# A nanobody against a bacterial HEPN domain-containing protein

The starting design is a 120-residue nanobody set against a mostly helical face of a bacterial HEPN domain-containing protein.

Target: MLAKDKDWARGYAKQALSDLDAREILVRGNAEKCHRLHFHQMAAEKMCKAYLTVANGHENVKKIHAYVARNLPIIARQFYSVKNDNNEISRWEISEIKRLSREIEILAPACDHGDLRKDNSEYPWQDGNGKIQTPCEYKFSNINDGSRAITRLIRLIREASEYYSR

Starting nanobody: QVQLQESGGGLVQAGGSLRLSCAASGRTSNIVQMAWFRQTPGKEREFVAAIILLDGSTLYADSVKGRLTISRGNAKNTVSLQMNVLKPDDTAVYYCAALRLTKRDFYHYWGQGTQVTVSS

The two are predicted to dock like this:
Amino acid sequence: MLAKDKDWARGYAKQALSDLDAREILVRGNAEKCHRLHFHQMAAEKMCKAYLTVANGHENVKKIHAYVARNLPIIARQFYSVKNDNNEISRWEISEIKRLSREIEILAPACDHGDLRKDNSEYPWQDGNGKIQTPCEYKFSNINDGSRAITRLIRLIREASEYYSR
Amino acid sequence: QVQLQESGGGLVQAGGSLRLSCAASGRTSNIVQMAWFRQTPGKEREFVAAIILLDGSTLYADSVKGRLTISRGNAKNTVSLQMNVLKPDDTAVYYCAALRLTKRDFYHYWGQGTQVTVSS
Repeated sequence: MLAKDKDWARGYAKQALSDLDAREILVRGNAEKCHRLHFHQMAAEKMCKAYLTVANGHENVKKIHAYVARNLPIIARQFYSVKNDNNEISRWEISEIKRLSREIEILAPACDHGDLRKDNSEYPWQDGNGKIQTPCEYKFSNINDGSRAITRLIRLIREASEYYSR
Repeated sequence: QVQLQESGGGLVQAGGSLRLSCAASGRTSNIVQMAWFRQTPGKEREFVAAIILLDGSTLYADSVKGRLTISRGNAKNTVSLQMNVLKPDDTAVYYCAALRLTKRDFYHYWGQGTQVTVSS
């Protein structure tokens, strides 16, 4: 790994930790769900970029989006295996991480085709009925951000980011 | 503490195929990922493909998708890169890499490289 790649990975990991701290402030302040989810998504993406920078080098990471749905389950399995003396994450828990990783990935606006992603946490979008949905008024019913599963996922992101920030 | 040995490089005509192999030896516990990178003179090392040893999941650079395939070998901590429909632009030194995670830190290990030359 190039020396500058280690610095880039640390940068992504430290920024992910900062995004999680901001999320905690927003949760304590009862901020709108879009904001809490937005910082969750940003932290997850940056942690994935830290991992990919370690694994693949930064030059390749800056040109691709870190796919949370693809990478977070991989990171979870690797990290739990290393950290917990092979006391492995259960099949049920990894299945939940896969599902939640997809739900979190959707929160980012995707501009590849000029269209904003349905259910993103940042920008208005037009739904299938032609109505303009605005994130600050949207329920995000697909994600229960107070659930035990989300709480465990936040802890995973924090712990992995701490690991890669070294 | 981890040694990586590449093999299978050489000279091939455009449109041809090669299969590269890499074996890890030494302190191989907790190797979680193995990968191939390539480098041409004067350029930075370029990611090609990676495989997660635990479940066989793969990642590819966009420039090689569909032509190059990484897979686990039969021996533990062994990977191969099947390279098909080779082009002159694929000419490079190909390096095997391993990512090892421990409770304290992560480590990257590199092989010495194997030359692949694709003639037109």

Numbering is sequential along each chain. CDR1 and CDR2 lie against target Tyr51, Ile74, Arg77 and Gln78, while CDR3 reaches target Met1, Val54, Tyr163 and Arg166. Framework Phe37 and Phe47 cover target Asn56.

All structures and binding outcomes here are computed predictions, not observations. Each candidate alters the baseline, the best nanobody so far.

## Leu99→Tyr and Leu101→Trp

In CDR3, Leu99 rests on target Val54 and Ala55, and Leu101 on target Val82 and Tyr163. When both changes are introduced, the predicted complex is weaker.

Tyr99 adds target Tyr51, and Trp101 spreads to target Gln78, Phe79 and Tyr164, but binder Lys103 loses its backbone hydrogen bond to target Arg166. The added bulk may displace the loop.

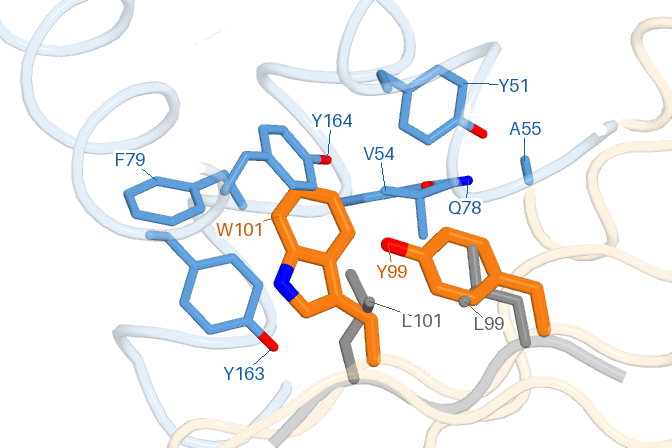
Leu99→Tyr and Leu101→Trp near target Tyr51, Phe79 and Tyr163, with old side chains gray, new ones orange and target residues blue. The close-ups each come from a single predicted structure, whose polar contacts are dashed; the discussion ignores those that don't recur across predictions.

## Leu54→Ala and Leu101→Tyr

Leu54 in CDR2 grazes target Arg77 and Glu88, while Leu101 meets target Val82 and Tyr163. When you put both changes into the binder, predicted affinity falls sharply.

No reliable pose emerges, and the effects of trimming one leucine and enlarging the other cannot be separated.

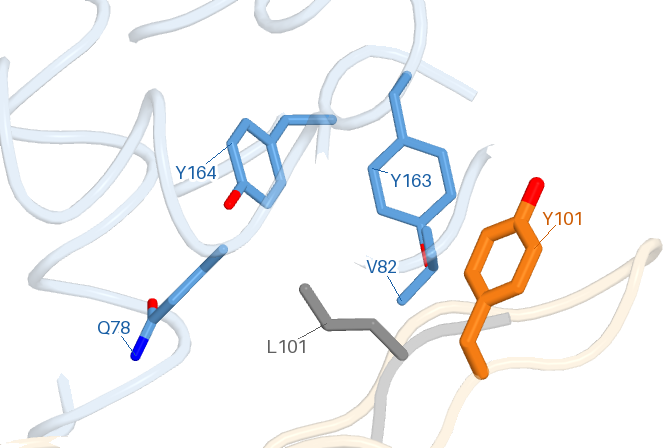
Leu101→Tyr beside target Val82, Tyr163 and Tyr164.

## Leu101→Trp

Only Leu101, against target Val82 and Tyr163, changes here. There is reason to expect that tryptophan makes binding much weaker.

Its placement is uncertain. The large, rigid ring may fit poorly, though the contacts do not explain why it does less harm alongside Tyr99.

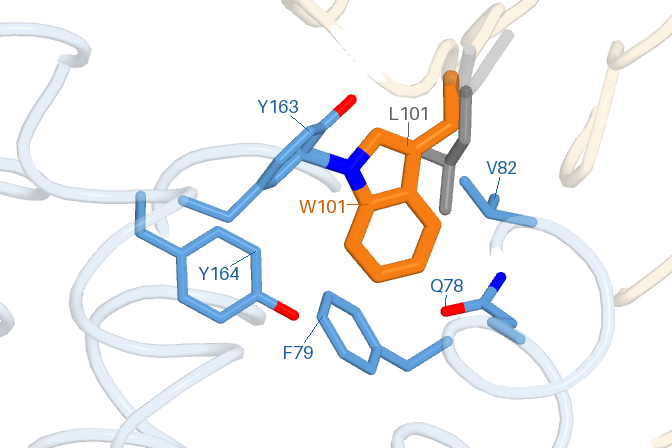
Leu101→Trp among target Gln78, Phe79, Val82 and Tyr163.

## Leu101→Phe and Thr102→Ile

Leu101 touches target Val82 and Tyr163, and the backbone of neighboring Thr102 hydrogen-bonds to that tyrosine. Grafting both changes onto the baseline greatly loosens its modelled grip.

The pose is unresolved. A third aromatic faring badly at 101 suggests crowding, although Ile102 may contribute.

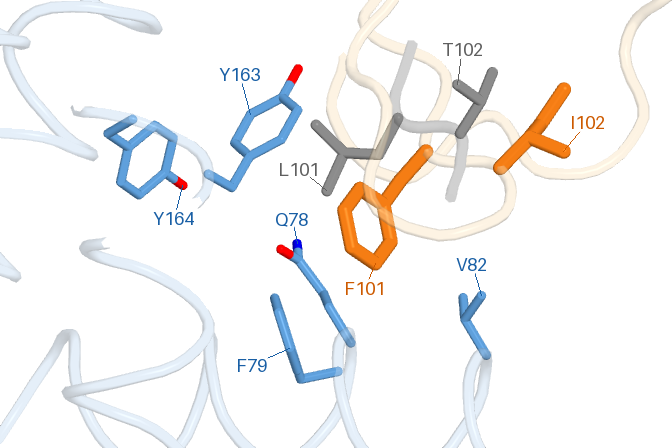
Leu101→Phe and Thr102→Ile near target Val82 and Tyr163.

## Leu54→Ile and His108→Phe

Leu54 skims target Arg77 and Glu88. His108, in CDR3, lies on target Met1 and hydrogen-bonds to the backbone of target Val54. This variant is predicted to bind more strongly and becomes the baseline.

Ile54 settles against target Arg77, and Phe108 contacts target Met1 and Ala55. Better nonpolar packing at either site may outweigh losing the histidine's hydrogen bond and the one from binder Lys103 to target Arg166.

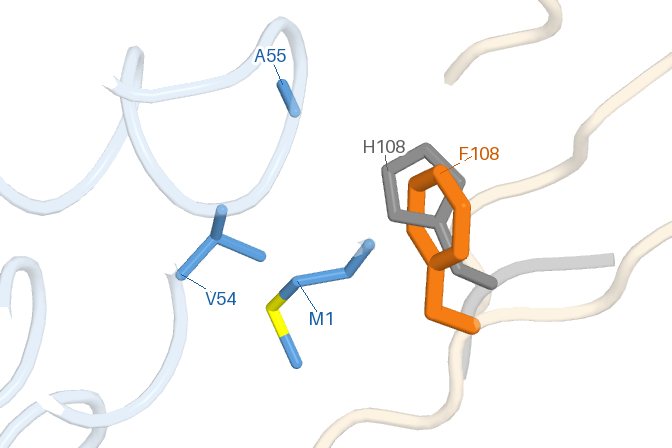
His108→Phe beside target Met1, Val54 and Ala55.

## Ser29→Leu and Ile52→Thr

Ser29 in CDR1 has no lasting target contact, while Ile52 in CDR2 sits on target Ile74. Assessed computationally, the candidate outperforms the baseline, and both changes carry forward.

Leu29 reaches target Asn86, and Thr52 only brushes its surroundings. Binder Asn30 gains target Val82, and binder Gln33 shifts from target Tyr51 toward Ala55. Closer CDR1 contact may offset the lost salt bridges from binder Asp55 and Lys103 to target Arg77 and Asp85, respectively.

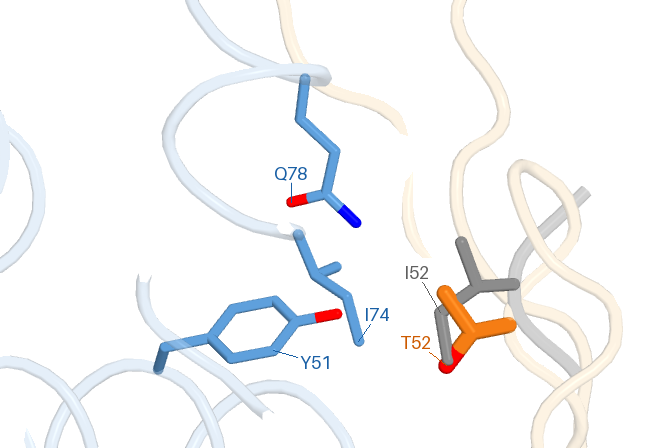
Ile52→Thr near target Tyr51, Ile74 and Gln78.

## Phe108→Glu

Phe108 leans on target Met1. When glutamate is introduced, the computed complex is far weaker.

No dependable pose is found. Exchanging a ring for a charge probably suits the nonpolar methionine side chain poorly.

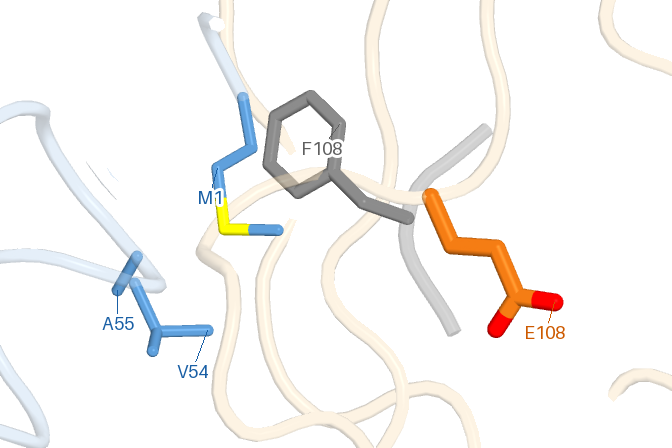
Phe108→Glu, overlaid on the earlier design's pose, near target Met1, Val54 and Ala55.

## Thr52→Ile and Phe108→Asp

Thr52 lightly touches target Tyr51, Ile74 and Gln78, and Phe108 covers target Met1. When you put these changes into the binder, expected affinity drops steeply.

Ile52 regains its packing on target Ile74. Asp108 touches target Met1 and hydrogen-bonds to its backbone, but binder Trp110 loses that methionine. Given the glutamate result, the acid is the likelier cause.

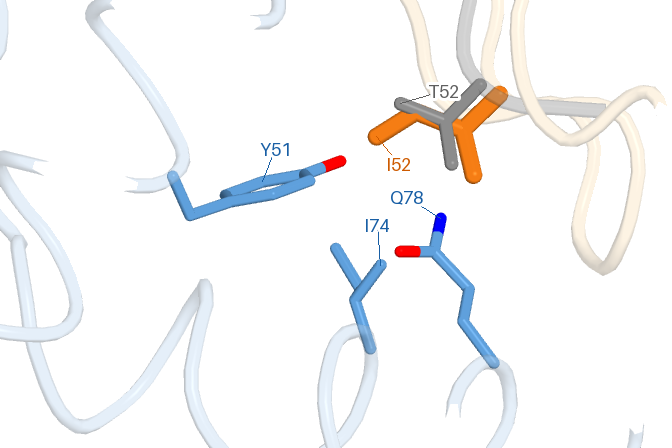
Thr52→Ile beside target Tyr51, Ile74 and Gln78.

## Ile54→Val

Binder Ile54 rests against target Arg77. There is reason to expect that valine makes binding neither stronger nor weaker, so isoleucine stays.

Val54 keeps the contact and adds a backbone hydrogen bond to the arginine. Either branched side chain seems sufficient here.

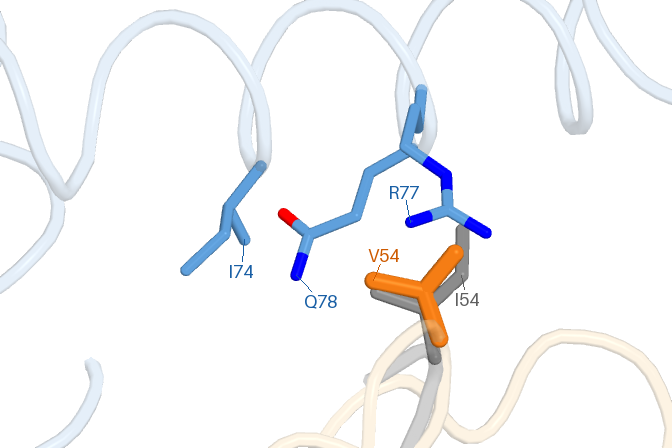
Ile54→Val near target Ile74, Arg77 and Gln78.

## Leu29→Arg and Asp105→Ala

Leu29 contacts target Asn86, and the backbone of Asp105 in CDR3 hydrogen-bonds to target Tyr163. Grafting this pair onto the baseline severely loosens its predicted grip.

The binder has no convincing placement. Removing a negative charge near target Arg166 could be responsible, as could Arg29.

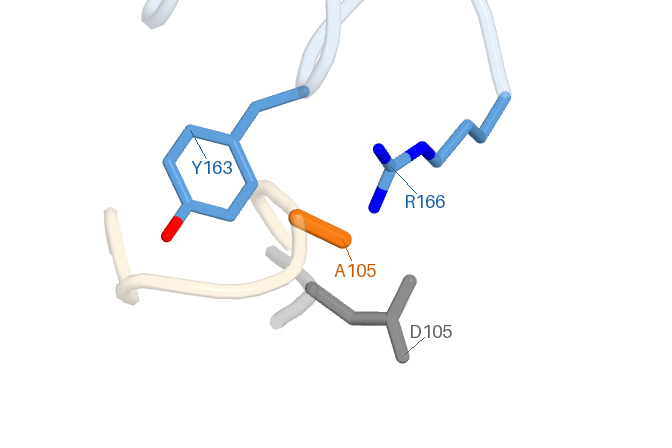
Asp105→Ala beside target Tyr163 and Arg166.

## Thr102→Phe and Asp105→Tyr

Both original residues hydrogen-bond to target Tyr163 through their backbones. The variant is predicted to show far weaker binding than the baseline.

Its pose is uncertain. Two rings replacing small polar side chains may disturb the loop shape that positions those bonds.

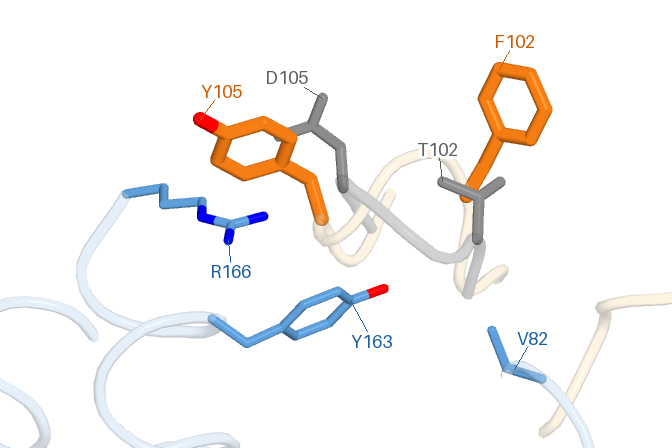
Thr102→Phe and Asp105→Tyr, overlaid on the earlier design's pose, near target Val82, Tyr163 and Arg166.

## Asp55→Val and Phe108→Leu

Asp55 in CDR2 now lies against target Ile74, and Phe108 against target Met1. Assessed in the model, this candidate underperforms the baseline by a wide margin.

No trustworthy pose results. Leucine may be a poor substitute for a flat ring, but Val55 could equally be the cause.

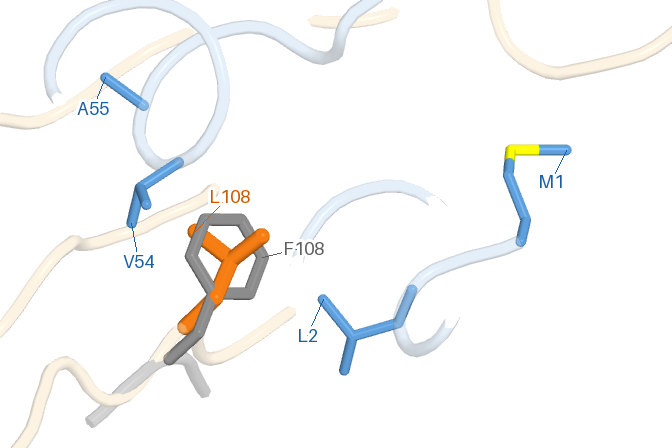
Phe108→Leu near target Met1, Leu2, Val54 and Ala55.

## Gln33→Asn and Leu99→Phe

Gln33 in CDR1 touches target Ala55 and hydrogen-bonds to its backbone and to target Asn56. Leu99 meets target Val54 and Ala55. When both changes are introduced, the modelled complex is weaker.

Asn33 keeps only the Ala55 packing, and Phe99 adds target Tyr51. Binder Asp105 and Phe106 lose their backbone bonds to target Tyr163, while binder Lys103 gains one. Phe106 also leaves target Met1, suggesting that the new ring shifts CDR3.

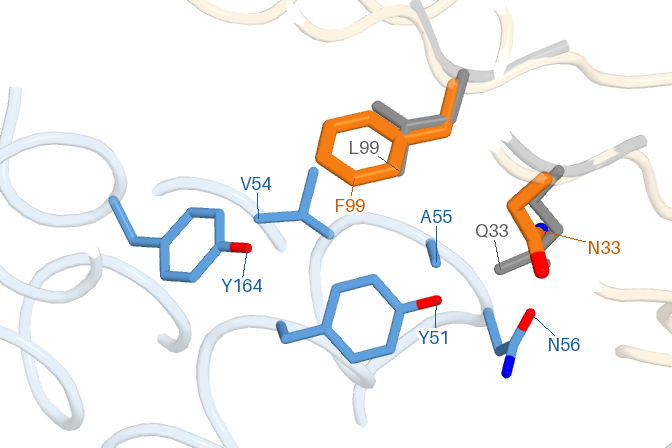
Gln33→Asn and Leu99→Phe among target Tyr51, Val54, Ala55 and Asn56.

## Asp105→Leu

Asp105 bonds through its backbone to target Tyr163. When you put leucine there, predicted affinity plunges.

No clear pose forms. Leucine offers the same backbone groups, so the aspartate side chain evidently matters, perhaps by shaping the loop or attracting target Arg166. That also fits the alanine and tyrosine candidates.

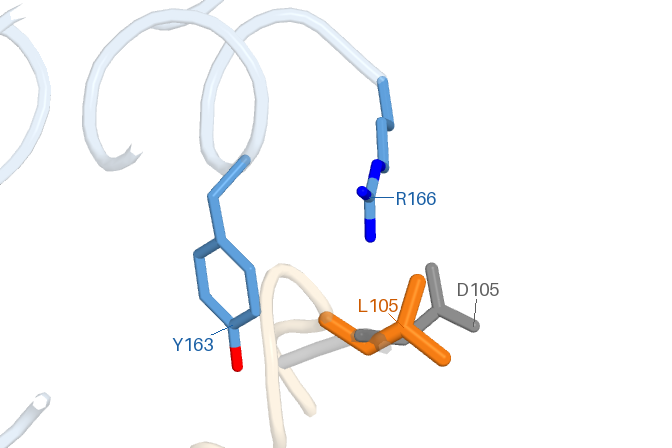
Asp105→Leu, overlaid on the earlier design's pose, beside target Tyr163 and Arg166.

## Thr102→Tyr and Phe108→Val

Thr102 makes its backbone bond to target Tyr163, and Phe108 sits on target Met1. There is reason to expect that this pair makes binding much weaker.

The placement is unreliable. Extra bulk at 102 or the missing ring at 108 could each account for the loss.

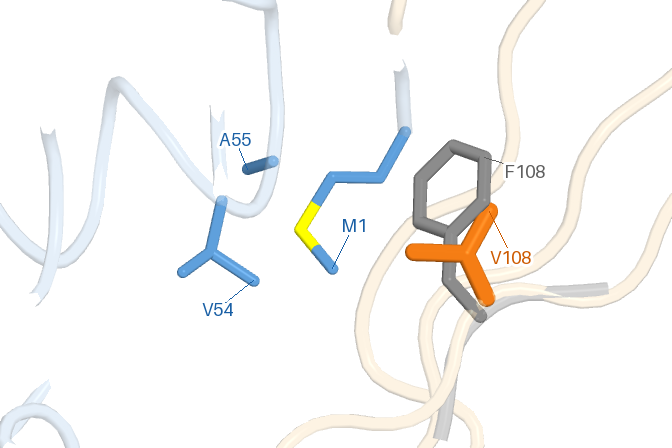
Phe108→Val, overlaid on the earlier design's pose, near target Met1, Val54 and Ala55.

## Gln33→Asn

Gln33 touches target Ala55 and hydrogen-bonds to its backbone and to target Asn56. Grafting asparagine alone onto the baseline improves its predicted grip, and the change is kept.

Asn33 retains the Ala55 packing and the Asn56 bond, while binder Leu99 gains target Tyr51. The shorter amide may let the surfaces fit more closely. This also implicates Phe99 in the earlier pair's setback.

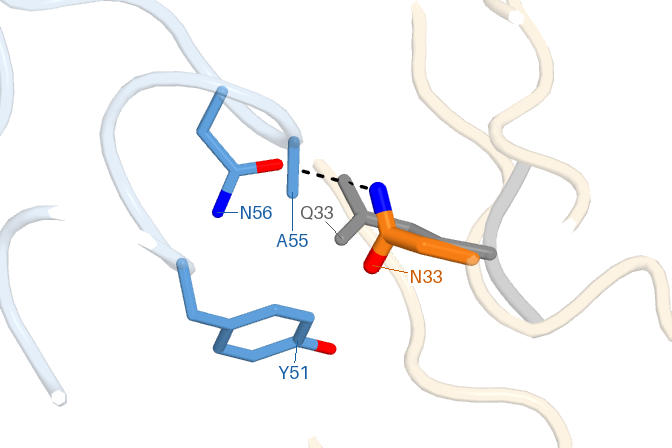
Gln33→Asn beside target Tyr51, Ala55 and Asn56.

## The resulting design

The best design combines Ser29→Leu, Gln33→Asn, Ile52→Thr, Leu54→Ile and His108→Phe. It is predicted to bind far better than the start, with a confidently modelled interface.

Final nanobody: QVQLQESGGGLVQAGGSLRLSCAASGRTLNIVNMAWFRQTPGKEREFVAAITLIDGSTLYADSVKGRLTISRGNAKNTVSLQMNVLKPDDTAVYYCAALRLTKRDFYFYWGQGTQVTVSS

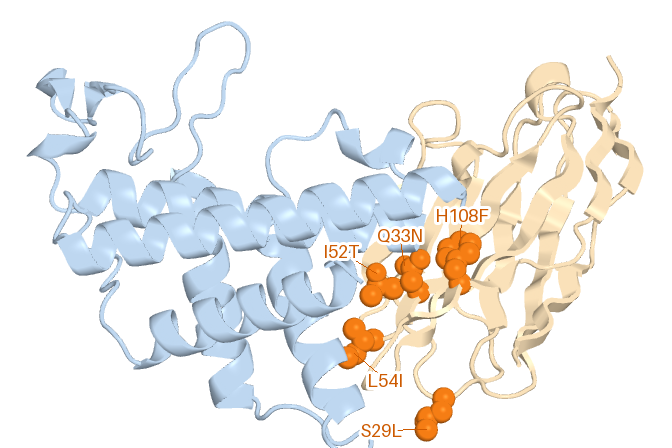
The final complex, with the target pale blue, the binder pale orange and side chains that differ from the start as orange spheres.

## What the target wants

The predictions favor a CDR3 that keeps its shape against target Tyr163 and Arg166. Binder Thr102, Asp105 and Phe106 supply backbone hydrogen bonds to the tyrosine, and Asp105 forms a salt bridge with the arginine in the final model. Binder Phe106, Phe108 and Trp110 surround target Met1 with aromatic rings. Leucines suit binder positions 99 and 101, facing target Val54 and Tyr163, respectively.

Elsewhere, the models prefer a short amide at binder position 33 for target Asn56 and accept isoleucine or valine at 54 for target Arg77. Leu29 and Thr52 help as a pair.

The predictions argue against aromatics at 99 or 101, an acid at 108 and nonpolar replacements for Asp105. Larger residues at 102 and aliphatic ones at 108 also look unfavorable, though they appear only in combination. Extra contacts seem to be of little use when they disturb the rest of CDR3.